Side-chain changes in an antibody Fv directed at a DUF6572 domain-containing protein

The target is a DUF6572 domain-containing protein from Gammaproteobacteria, with the sequence: MSIEQIEVIDAIGIDKETNEVVLTISDHLPWDDEHMFLLQDKLNTYLEFIESEQLNDVYPEALNRSVRINITCAYELSEFAFEFVQNVKNLGVNLTYDVLKS

The starting Fv, numbered sequentially along each chain, is: VH: DVQLQESGPGLVKPSQSLSLTCSVTGYSITGVYPWSWIRQFPGNKLEWMGYINSSGSTNFNPSLKSRFSITRDTSKNQFFLKLNSVTTEDTATYYCTRLRLFPIANDFWGQGTSVTVSS VL: DIQLTQTTSSLSASLGDRVTISCRASQDIYGYLNWYQQKPDGTVKLLIYYASRLESGVPSRFTASGSGRDYSLAISNLEQEDIATYFCQQYYRGPITFGGGTKLEIK

Co-folded model of the target and the binder:
């Protein structure tokens, strides 16, 4: 499962240190305009999943936990991708990313 | 359906504070989306003023930061604008809006309320 | 700040015509652009989001395209209800900014 499957939640888990439910986007793409379009569509799917109560139905352990979206990236973020992530955080979305070691 | 409606005085004297209320129905203001104020000056120029997000944190246009605040009353499903030390340059139509996140867009707007700053 | 320029401030056309409204950004905005319609009574609605995506309930005679710095809105088969002012908006980099608007009138 990856960012290219827009309608799919790639992974769900618990962060044992923060006690958060983490919804992970698997992002294997280099940063360009097409990737940013895909990322926004993918995030919309994740937000709708959180809003619609589907998360609690599919993953009952999420009940009473804060939710975080994490992007697991194959490539270091470009300046415009980093700016996007910071803007989304400012809008109140609990969003993080990490970059896989090669 | 989500609906927004602005209310408040239509006339404010220079140097006073402008206070407006946005009443929201059809969606909780504590949901995931931010809530924003936008104003339109005579001559049609639109200015984004700022938003309050689902956690209650705010972000403002730097041009207004020292004079402007947004607060909310979640029990009434309302959010508020306060603009201090107004001048005639603050004469505008004020809109409250919801900000959808992905993609980011103002998907619901109030009807707008006209505010004149005059002696 | 990112400036958006709508070089045509007023546009006059006939019923049934096709018109195109342009919006140019002061830098690349990577498709982070929306279009709004403001009716004469002051009501505003979202038409297009994400440069080219049609908002639910908006007639298919509205289309939009663009990339980089250059964006456009097209309206086909103009109807009386299309009398409005049309604004572009960027959300790539704060503060959020708007174009100056294009007022459409029907002859």
């Amino acid at each position: 499962m990856s960012i290219e499957q827009i309608e799919v939640i790639d992974a769900i888990g618990i962060d044992k240190e923060t006690n958060e439910v983490v919804l992970t986007i698997s992002d294997h793409l280099p940063w360009d305009d097409e990737h940013m379009f895909l990322l926004q569509d993918k995030l919309n799917t994740y937000l709708e999943f959180i809003e619609s109560e589907q998360l609690n139905d599919v993953y009952p352990e999420a009940l009473n936990r804060s939710v975080r979206i994490n992007i697991t990236c194959a490539y270091e973020l470009s300046e415009f991708a980093f700016e996007f992530v910071q803007n989304v955080k400012n809008l109140g979305v609990n969003l993080t990313y990490d970059v896989l070691k090669s | 359906d989500v609906q927004l409606q602005e209310s408040g005085p239509g006339l404010v004297k220079p140097s006073q504070s402008l206070s407006l209320t946005c009443s929201v129905t059809g969606y909780s203001i504590t949901g995931v989306y931010p809530w924003s104020w936008i104003r339109q000056f005579p001559g049609n120029k639109l200015e984004w003023m700022g938003y309050i997000n689902s956690s209650g944190s705010t972000n403002f246009n730097p041009s207004l930061k020292s004079r402007f605040s947004i607060t909310r009353d979640t029990s009434k499903n309302q959010f508020f604008l306060k603009l201090n030390s107004v001048t005639t340059e603050d004469t505008a139509t004020y809109y409250c809006t919801r900000l959808r996140l992905f993609p980011i867009a103002n998907d619901f707007w109030g009807q707008g309320t006209s505010v004149t700053v005059s002696s | 700040d990112i400036q958006l320029t709508q070089t045509t401030s007023s546009l006059s056309a006939s019923l049934g015509d096709r018109v195109t409204i342009s919006c140019r950004a002061s830098q690349d905005i990577y498709g982070y652009l929306n279009w709004y319609q403001q009716k004469p009574d002051g009501t505003v609605k979202l038409l297009i989001y994400y440069a080219s995506r049609l908002e639910s309930g908006v007639p298919s005679r509205f289309t939009a395209s663009g990339s980089g710095r250059d964006y456009s809105l097209a309206i086909s088969n103009l109807e009386q209800e299309d009398i409005a002012t049309y604004f572009c908006q960027q959300y790539y980099r704060g503060p959020i900014t708007f174009g100056g608007g294009t007022k459409l009138e029907i002859k």

All structures and binding outcomes here are predictions from modelled interfaces, not measurements.

1. The first step makes two heavy-chain changes, Y to L at position 51 and F to M at position 102. Y51, in CDR-H2, lies against target N90 and L91 and hydrogen-bonds to the N90 backbone, while F102, in CDR-H3, contacts target L43, N44, L47, F84 and V88. The variant is a far poorer predicted binder and cannot be placed reliably on the target. Leucine cannot supply tyrosine's hydroxyl, but either change could be responsible.

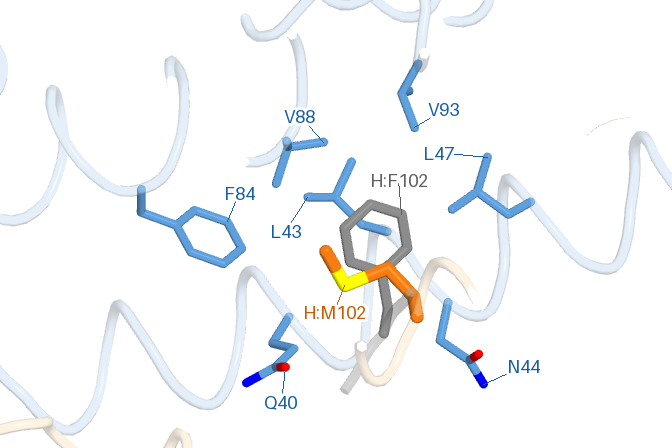
Heavy-chain F to M at position 102 near target L43, N44, L47 and F84, with the old side chain gray, the new one orange and target residues blue. The close-ups each come from a single predicted structure, whose polar contacts are dashed; only those that persist from model to model count as bonds in the text.

2. Light-chain Y changes to F at position 91, in CDR-L3, where the tyrosine only grazes target Q40. This is predicted to strengthen binding, and the variant becomes the baseline. F91 hydrogen-bonds to target N87 through its backbone, so removing the hydroxyl may help indirectly, by letting the loop settle differently.

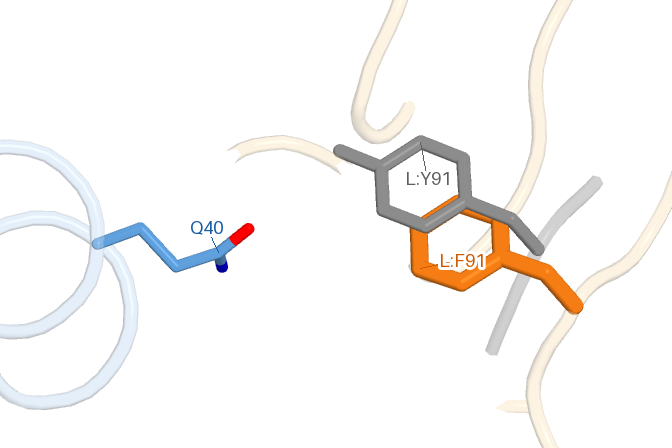
Light-chain Y to F at position 91, with target Q40.

3. Heavy-chain Y changes to K at position 27, in CDR-H1. The tyrosine rests on target E51 and hydrogen-bonds to it. The change is predicted to be deleterious. Despite its complementary charge, lysine hardly reaches E51, and heavy-chain L99 loses target L91 while light-chain R93 loses its salt bridge to target E79. A rigid ring probably holds this contact better than a flexible chain.

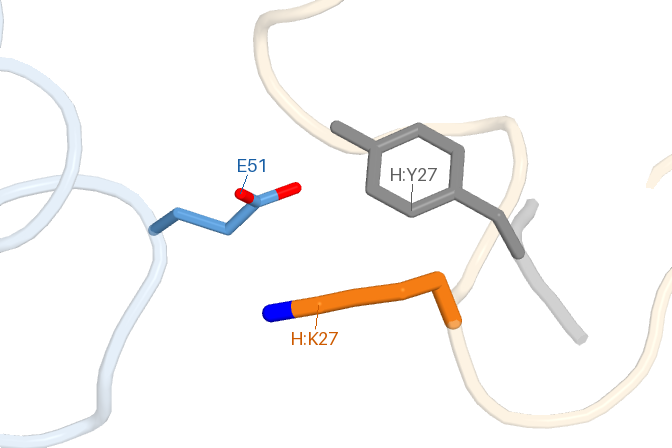
Heavy-chain Y to K at position 27, with target E51.

4. Heavy-chain P changes to D at position 34, a CDR-H1 residue lying against target L91. Binding is predicted to weaken greatly, and no dependable pose emerges. A carboxylate is a poor partner for leucine, and the loop may also need proline's constrained backbone.

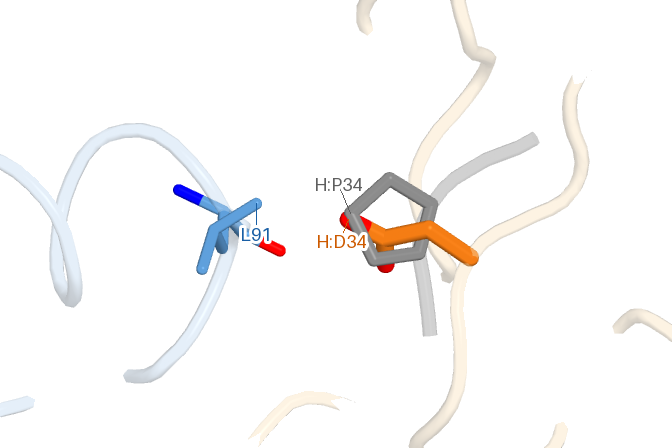
Heavy-chain P to D at position 34, with target L91.

5. The heavy chain changes from L to I at position 101 and from F to L at position 102. L101 touches target L47 and L91, and F102 touches Q40, L43, N44, L47, F84 and V88. The pair is predicted to be roughly neutral, so the baseline stays. I101 contacts target V88, L91 and V93, while L102 gives up V88 but adds a backbone hydrogen bond to N44. Heavy-chain V32 loses its backbone bond to target E51. Gains and losses appear to balance.

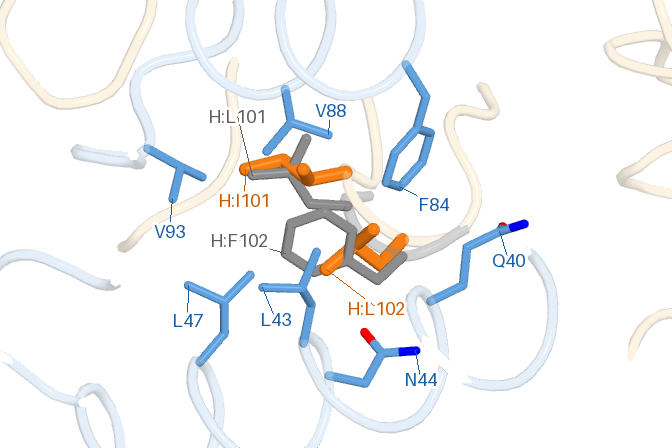
Heavy-chain L to I at position 101 and F to L at position 102, with target N44, L47, F84, V88 and V93.

6. Light-chain Y changes to L at position 50, in CDR-L2, where the ring covers target M36 and F37. The result is a poorer predicted binder. Leucine retains only F37, suggesting that a broad ring is better able to span these neighbouring helical residues.

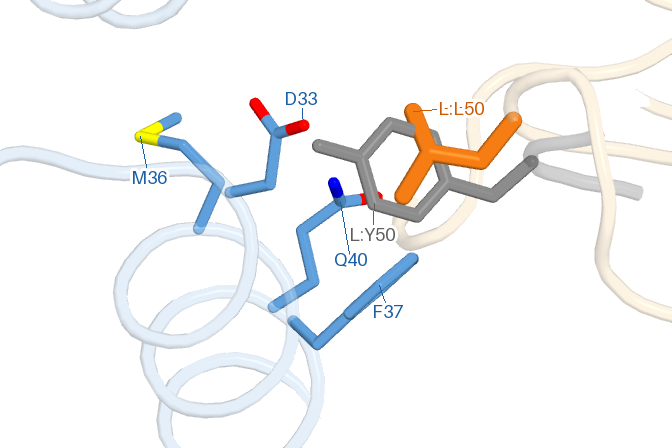
Light-chain Y to L at position 50, with target M36, F37 and Q40.

7. This step combines light-chain Y to L at position 50, beside target M36 and F37, with heavy-chain F to Y at position 102, in the largely hydrophobic patch around target L43, L47, F84 and V88. Together they are predicted to be strongly deleterious. Y102 keeps only N44 and L47, and L50 moves to Q40. Heavy-chain L99 and L101 and light-chain Y30 also lose hydrophobic contacts. The decline exceeds that in step 6, so the added hydroxyl probably fits the patch badly.

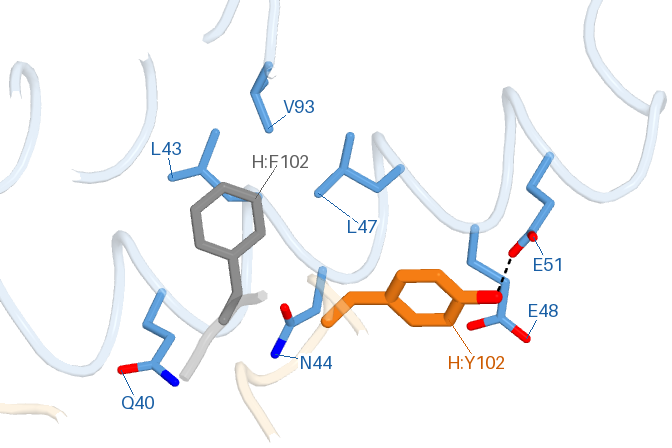
Heavy-chain F to Y at position 102, with target L43, N44 and L47.

8. The heavy chain changes from Y to F at position 51 and from L to G at position 99, in CDR-H3. Both original residues touch target L91, and Y51 also bonds to the N90 backbone. This variant is a much poorer predicted binder, with no trustworthy pose. It removes both a hydrogen-bonding hydroxyl and hydrophobic bulk, and their costs cannot be separated.

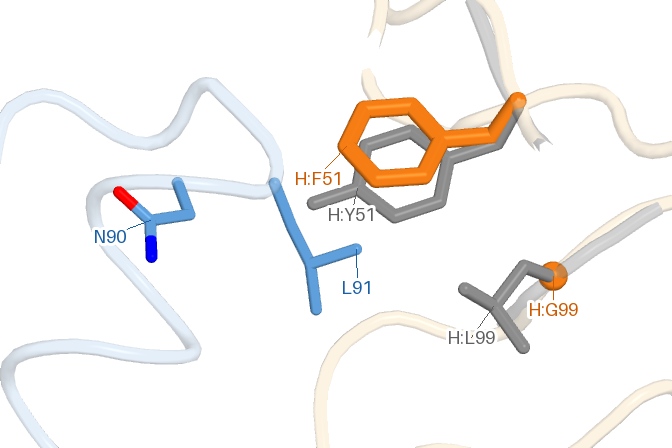
Heavy-chain Y to F at position 51 and L to G at position 99, laid onto the earlier design's pose beside target N90 and L91.

9. Heavy-chain L changes to V at position 101, and light-chain Y to F at position 32, in CDR-L1. L101 contacts target L47 and L91, while Y32 lies on target F84 and bonds to the F80 backbone. The pair is predicted to be beneficial and is carried into the baseline. V101 now meets V88 and L91, and F32 meets M36 and F84. Better nonpolar packing may outweigh the lost hydrogen bond, although neither change can be credited alone.

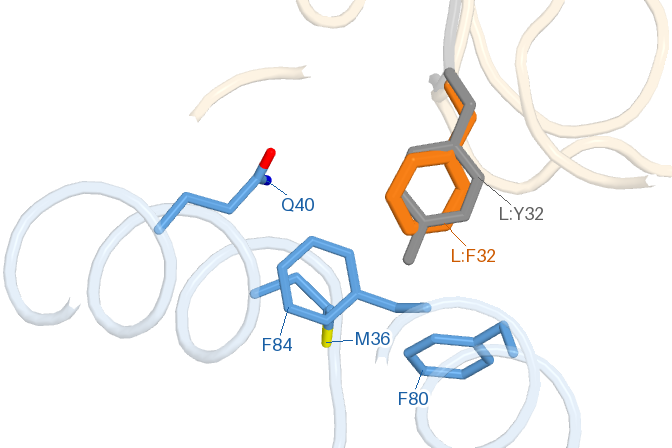
Light-chain Y to F at position 32, with target M36, F80 and F84.

10. Heavy-chain F changes to I at position 102, and light-chain F to S at position 32. Both rings contact target F84, with F102 also reaching L43, N44, L47 and V88, and F32 reaching M36. The changes are predicted to weaken binding. I102 keeps most of its patch and gains a backbone bond to N44, but S32 merely brushes target F80. Heavy-chain Y27 also stops resting on target E51. The uncovered M36 and F84 surface is a plausible cost, which new contacts to target N87 and Q40 do not appear to repay.

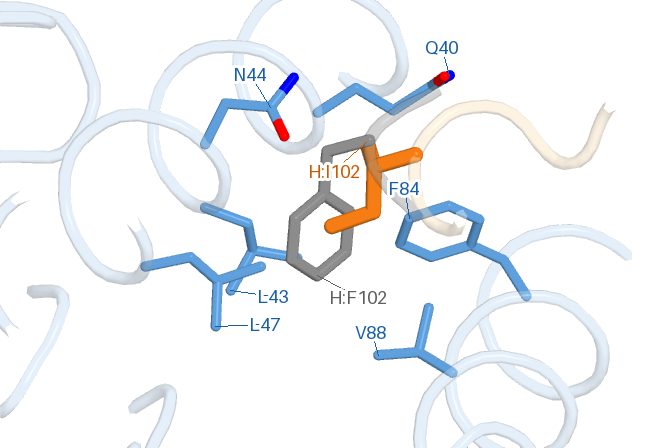
Heavy-chain F to I at position 102, with target L43, N44, F84 and V88.

11. Light-chain F changes to D at position 32, where the ring lies against target M36 and F84. A far poorer predicted binder results. Aspartate makes no lasting target contact, and heavy-chain Y27 again loses its packing with target E51. Taken with the tyrosine and serine variants, this suggests that the site favours a large nonpolar side chain.

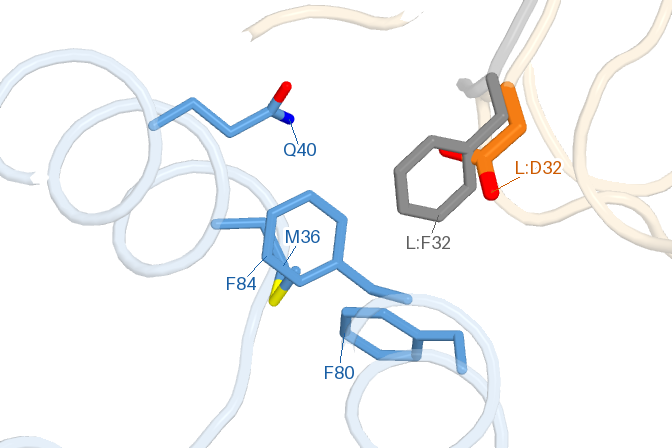
Light-chain F to D at position 32, with target M36, F80 and F84.

12. Light-chain Y changes to F at position 30, a CDR-L1 residue resting on target F80. Predicted binding is essentially unchanged, and the change is not retained. Phenylalanine keeps the same contact, so the hydroxyl seems to contribute little.

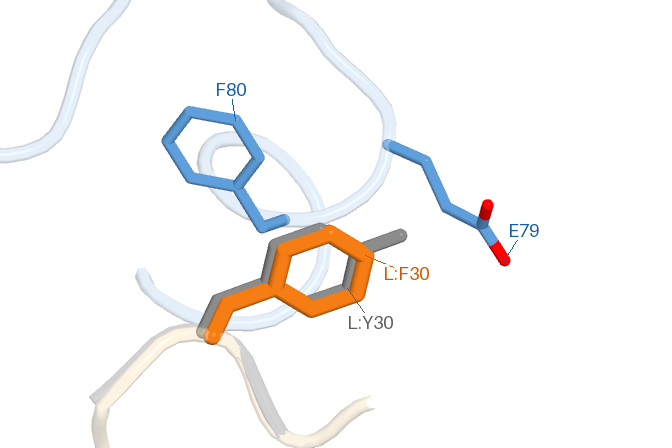
Light-chain Y to F at position 30, with target E79 and F80.

13. The heavy chain changes from Y to H at position 33, in CDR-H1, and from F to A at position 102. Y33 scarcely meets target N44, whereas F102 contacts L43, N44, L47, F84 and V88. The variant is a better predicted binder and replaces the baseline. H33 has no persistent contact, and A102 touches only target Q40. However, heavy-chain V101 gains target L47, P103 gains Q40 and I104 gains F84. Removing bulk may let CDR-H3 sit closer and share out the packing, though the two changes are not tested separately.

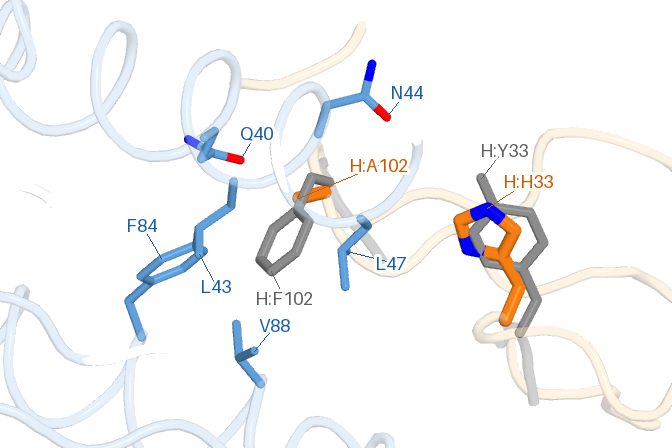
Heavy-chain Y to H at position 33 and F to A at position 102, with target Q40, N44, L47 and F84.

14. The heavy chain changes from V to D at position 32 and from V to I at position 101. V32 touches target L47 and E51, bonding to E51 through its own backbone, and V101 touches L47, V88, L91 and V93. The pair is predicted to weaken binding substantially. I101 keeps the same partners, whereas D32 loses L47 and the hydrogen bond and brings a negative charge close to E51. Repulsion is a likely contributor.

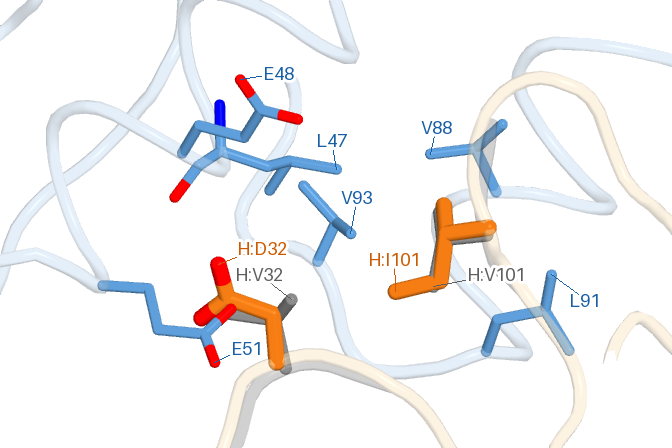
Heavy-chain V to D at position 32 and V to I at position 101, with target L47, E51, V88 and L91.

15. Heavy-chain I changes to P at position 104, and light-chain R to N at position 93. I104 contacts target F84 and L91, and R93 forms salt bridges with target E79 and E83. The combination is predicted to be deleterious. P104 retains only L91, and N93 disengages. Heavy-chain Y51 and N53 lose contacts around target N90 and L91, although heavy-chain A102 and light-chain R53 gain hydrogen bonds. Lost charge pairing and lost packing may both matter.

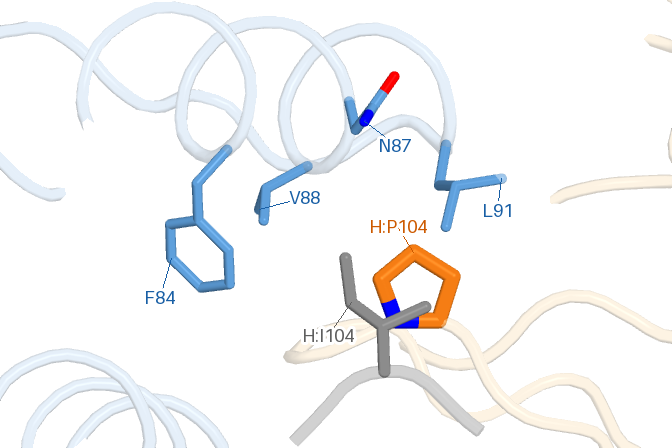
Heavy-chain I to P at position 104, with target F84, N87 and L91.

16. Heavy-chain P changes to F at position 34, next to target L91. The variant is a much poorer predicted binder, and its placement is uncertain. Since aspartate also fares badly here, proline's compact shape or backbone geometry probably matters more than hydrophobicity alone.

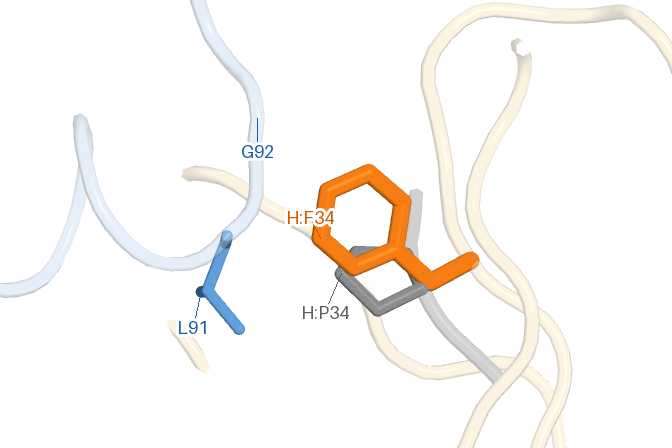
Heavy-chain P to F at position 34, with target L91 and G92.

17. The heavy chain changes from P to Y at position 34, against target L91, and from S to D at position 54, which lightly touches target G92. Binding is predicted to weaken sharply, again without a reliable pose. Losing the proline could suffice, given steps 4 and 16, so little can be inferred about D54.

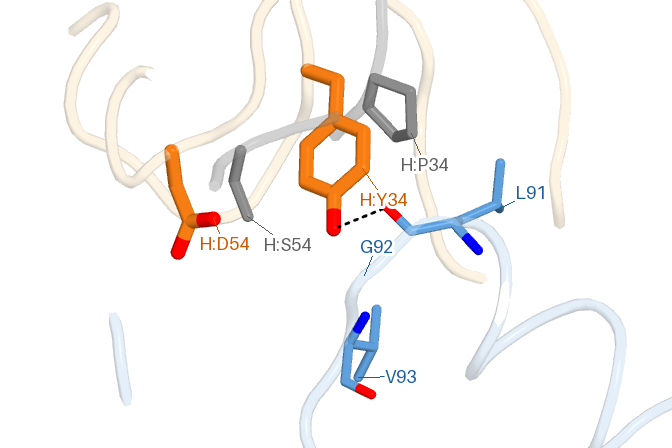
Heavy-chain P to Y at position 34 and S to D at position 54, with target L91, G92 and V93.

18. The heavy chain changes from N to H at position 53 and from L to G at position 99. N53 bonds to the target N90 backbone and contacts L91 and G92, while L99 touches L91. The pair is predicted to be highly deleterious. H53 keeps the packing but not the hydrogen bond, and G99 loses contact. As in step 8, both a bond to N90 and cover for L91 are removed, and either may be decisive.

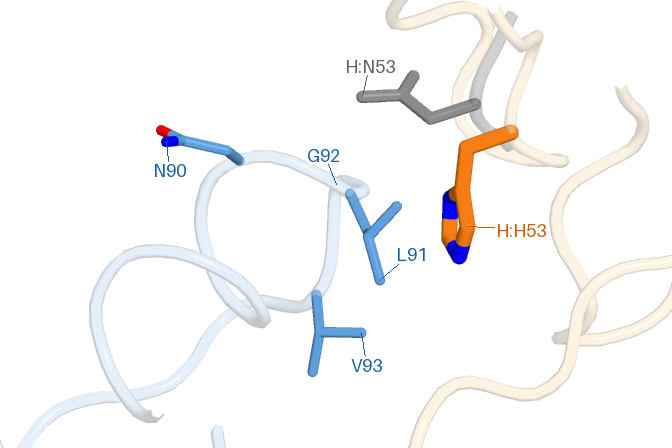
Heavy-chain N to H at position 53, with target N90, L91 and G92.

The best design is the baseline from step 13, a far better predicted binder than the starting Fv, with a confidently modelled interface. It carries heavy-chain H33, V101 and A102 and light-chain F32 and F91.

Its sequence is: VH: DVQLQESGPGLVKPSQSLSLTCSVTGYSITGVHPWSWIRQFPGNKLEWMGYINSSGSTNFNPSLKSRFSITRDTSKNQFFLKLNSVTTEDTATYYCTRLRVAPIANDFWGQGTSVTVSS VL: DIQLTQTTSSLSASLGDRVTISCRASQDIYGFLNWYQQKPDGTVKLLIYYASRLESGVPSRFTASGSGRDYSLAISNLEQEDIATYFCQQFYRGPITFGGGTKLEIK

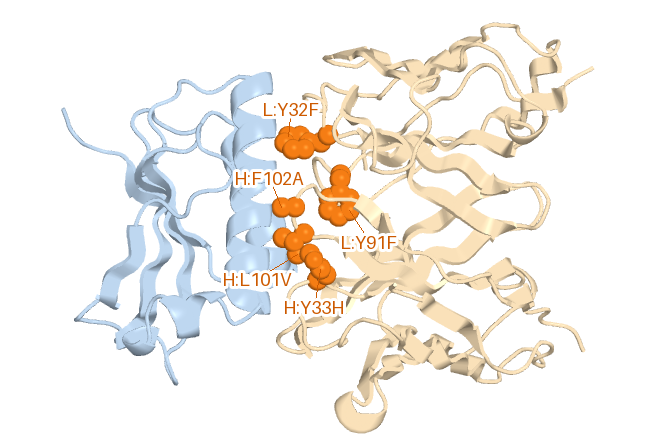
The final complex, with the target pale blue, the binder pale orange and side chains that differ from the start as orange spheres.

The predictions favour a binder that covers this target's hydrophobic helical surface and anchors its edges with polar contacts. Around target L91, they favour proline at heavy-chain 34 and aliphatic residues at 99, 101 and 104, with V101 also reaching L47, V88 and V93. Heavy-chain 102 can be as small as alanine when its neighbours take over the packing. Rings at light-chain 30, 32 and 50 suit target F80, F84, M36 and F37, and phenylalanine is preferred to tyrosine at light-chain 91.

At the edges, the models favour heavy-chain Y27 for target E51. On the evidence of paired changes, they also favour heavy-chain Y51 and N53 for the target N90 backbone, and light-chain R93 for target E79 and E83. They argue against replacing heavy-chain P34, putting small polar or acidic residues at light-chain 32, or trading the light-chain Y50 ring for leucine. Less certainly, they disfavour aspartate at heavy-chain 32, glycine at heavy-chain 99 and tyrosine at heavy-chain 102.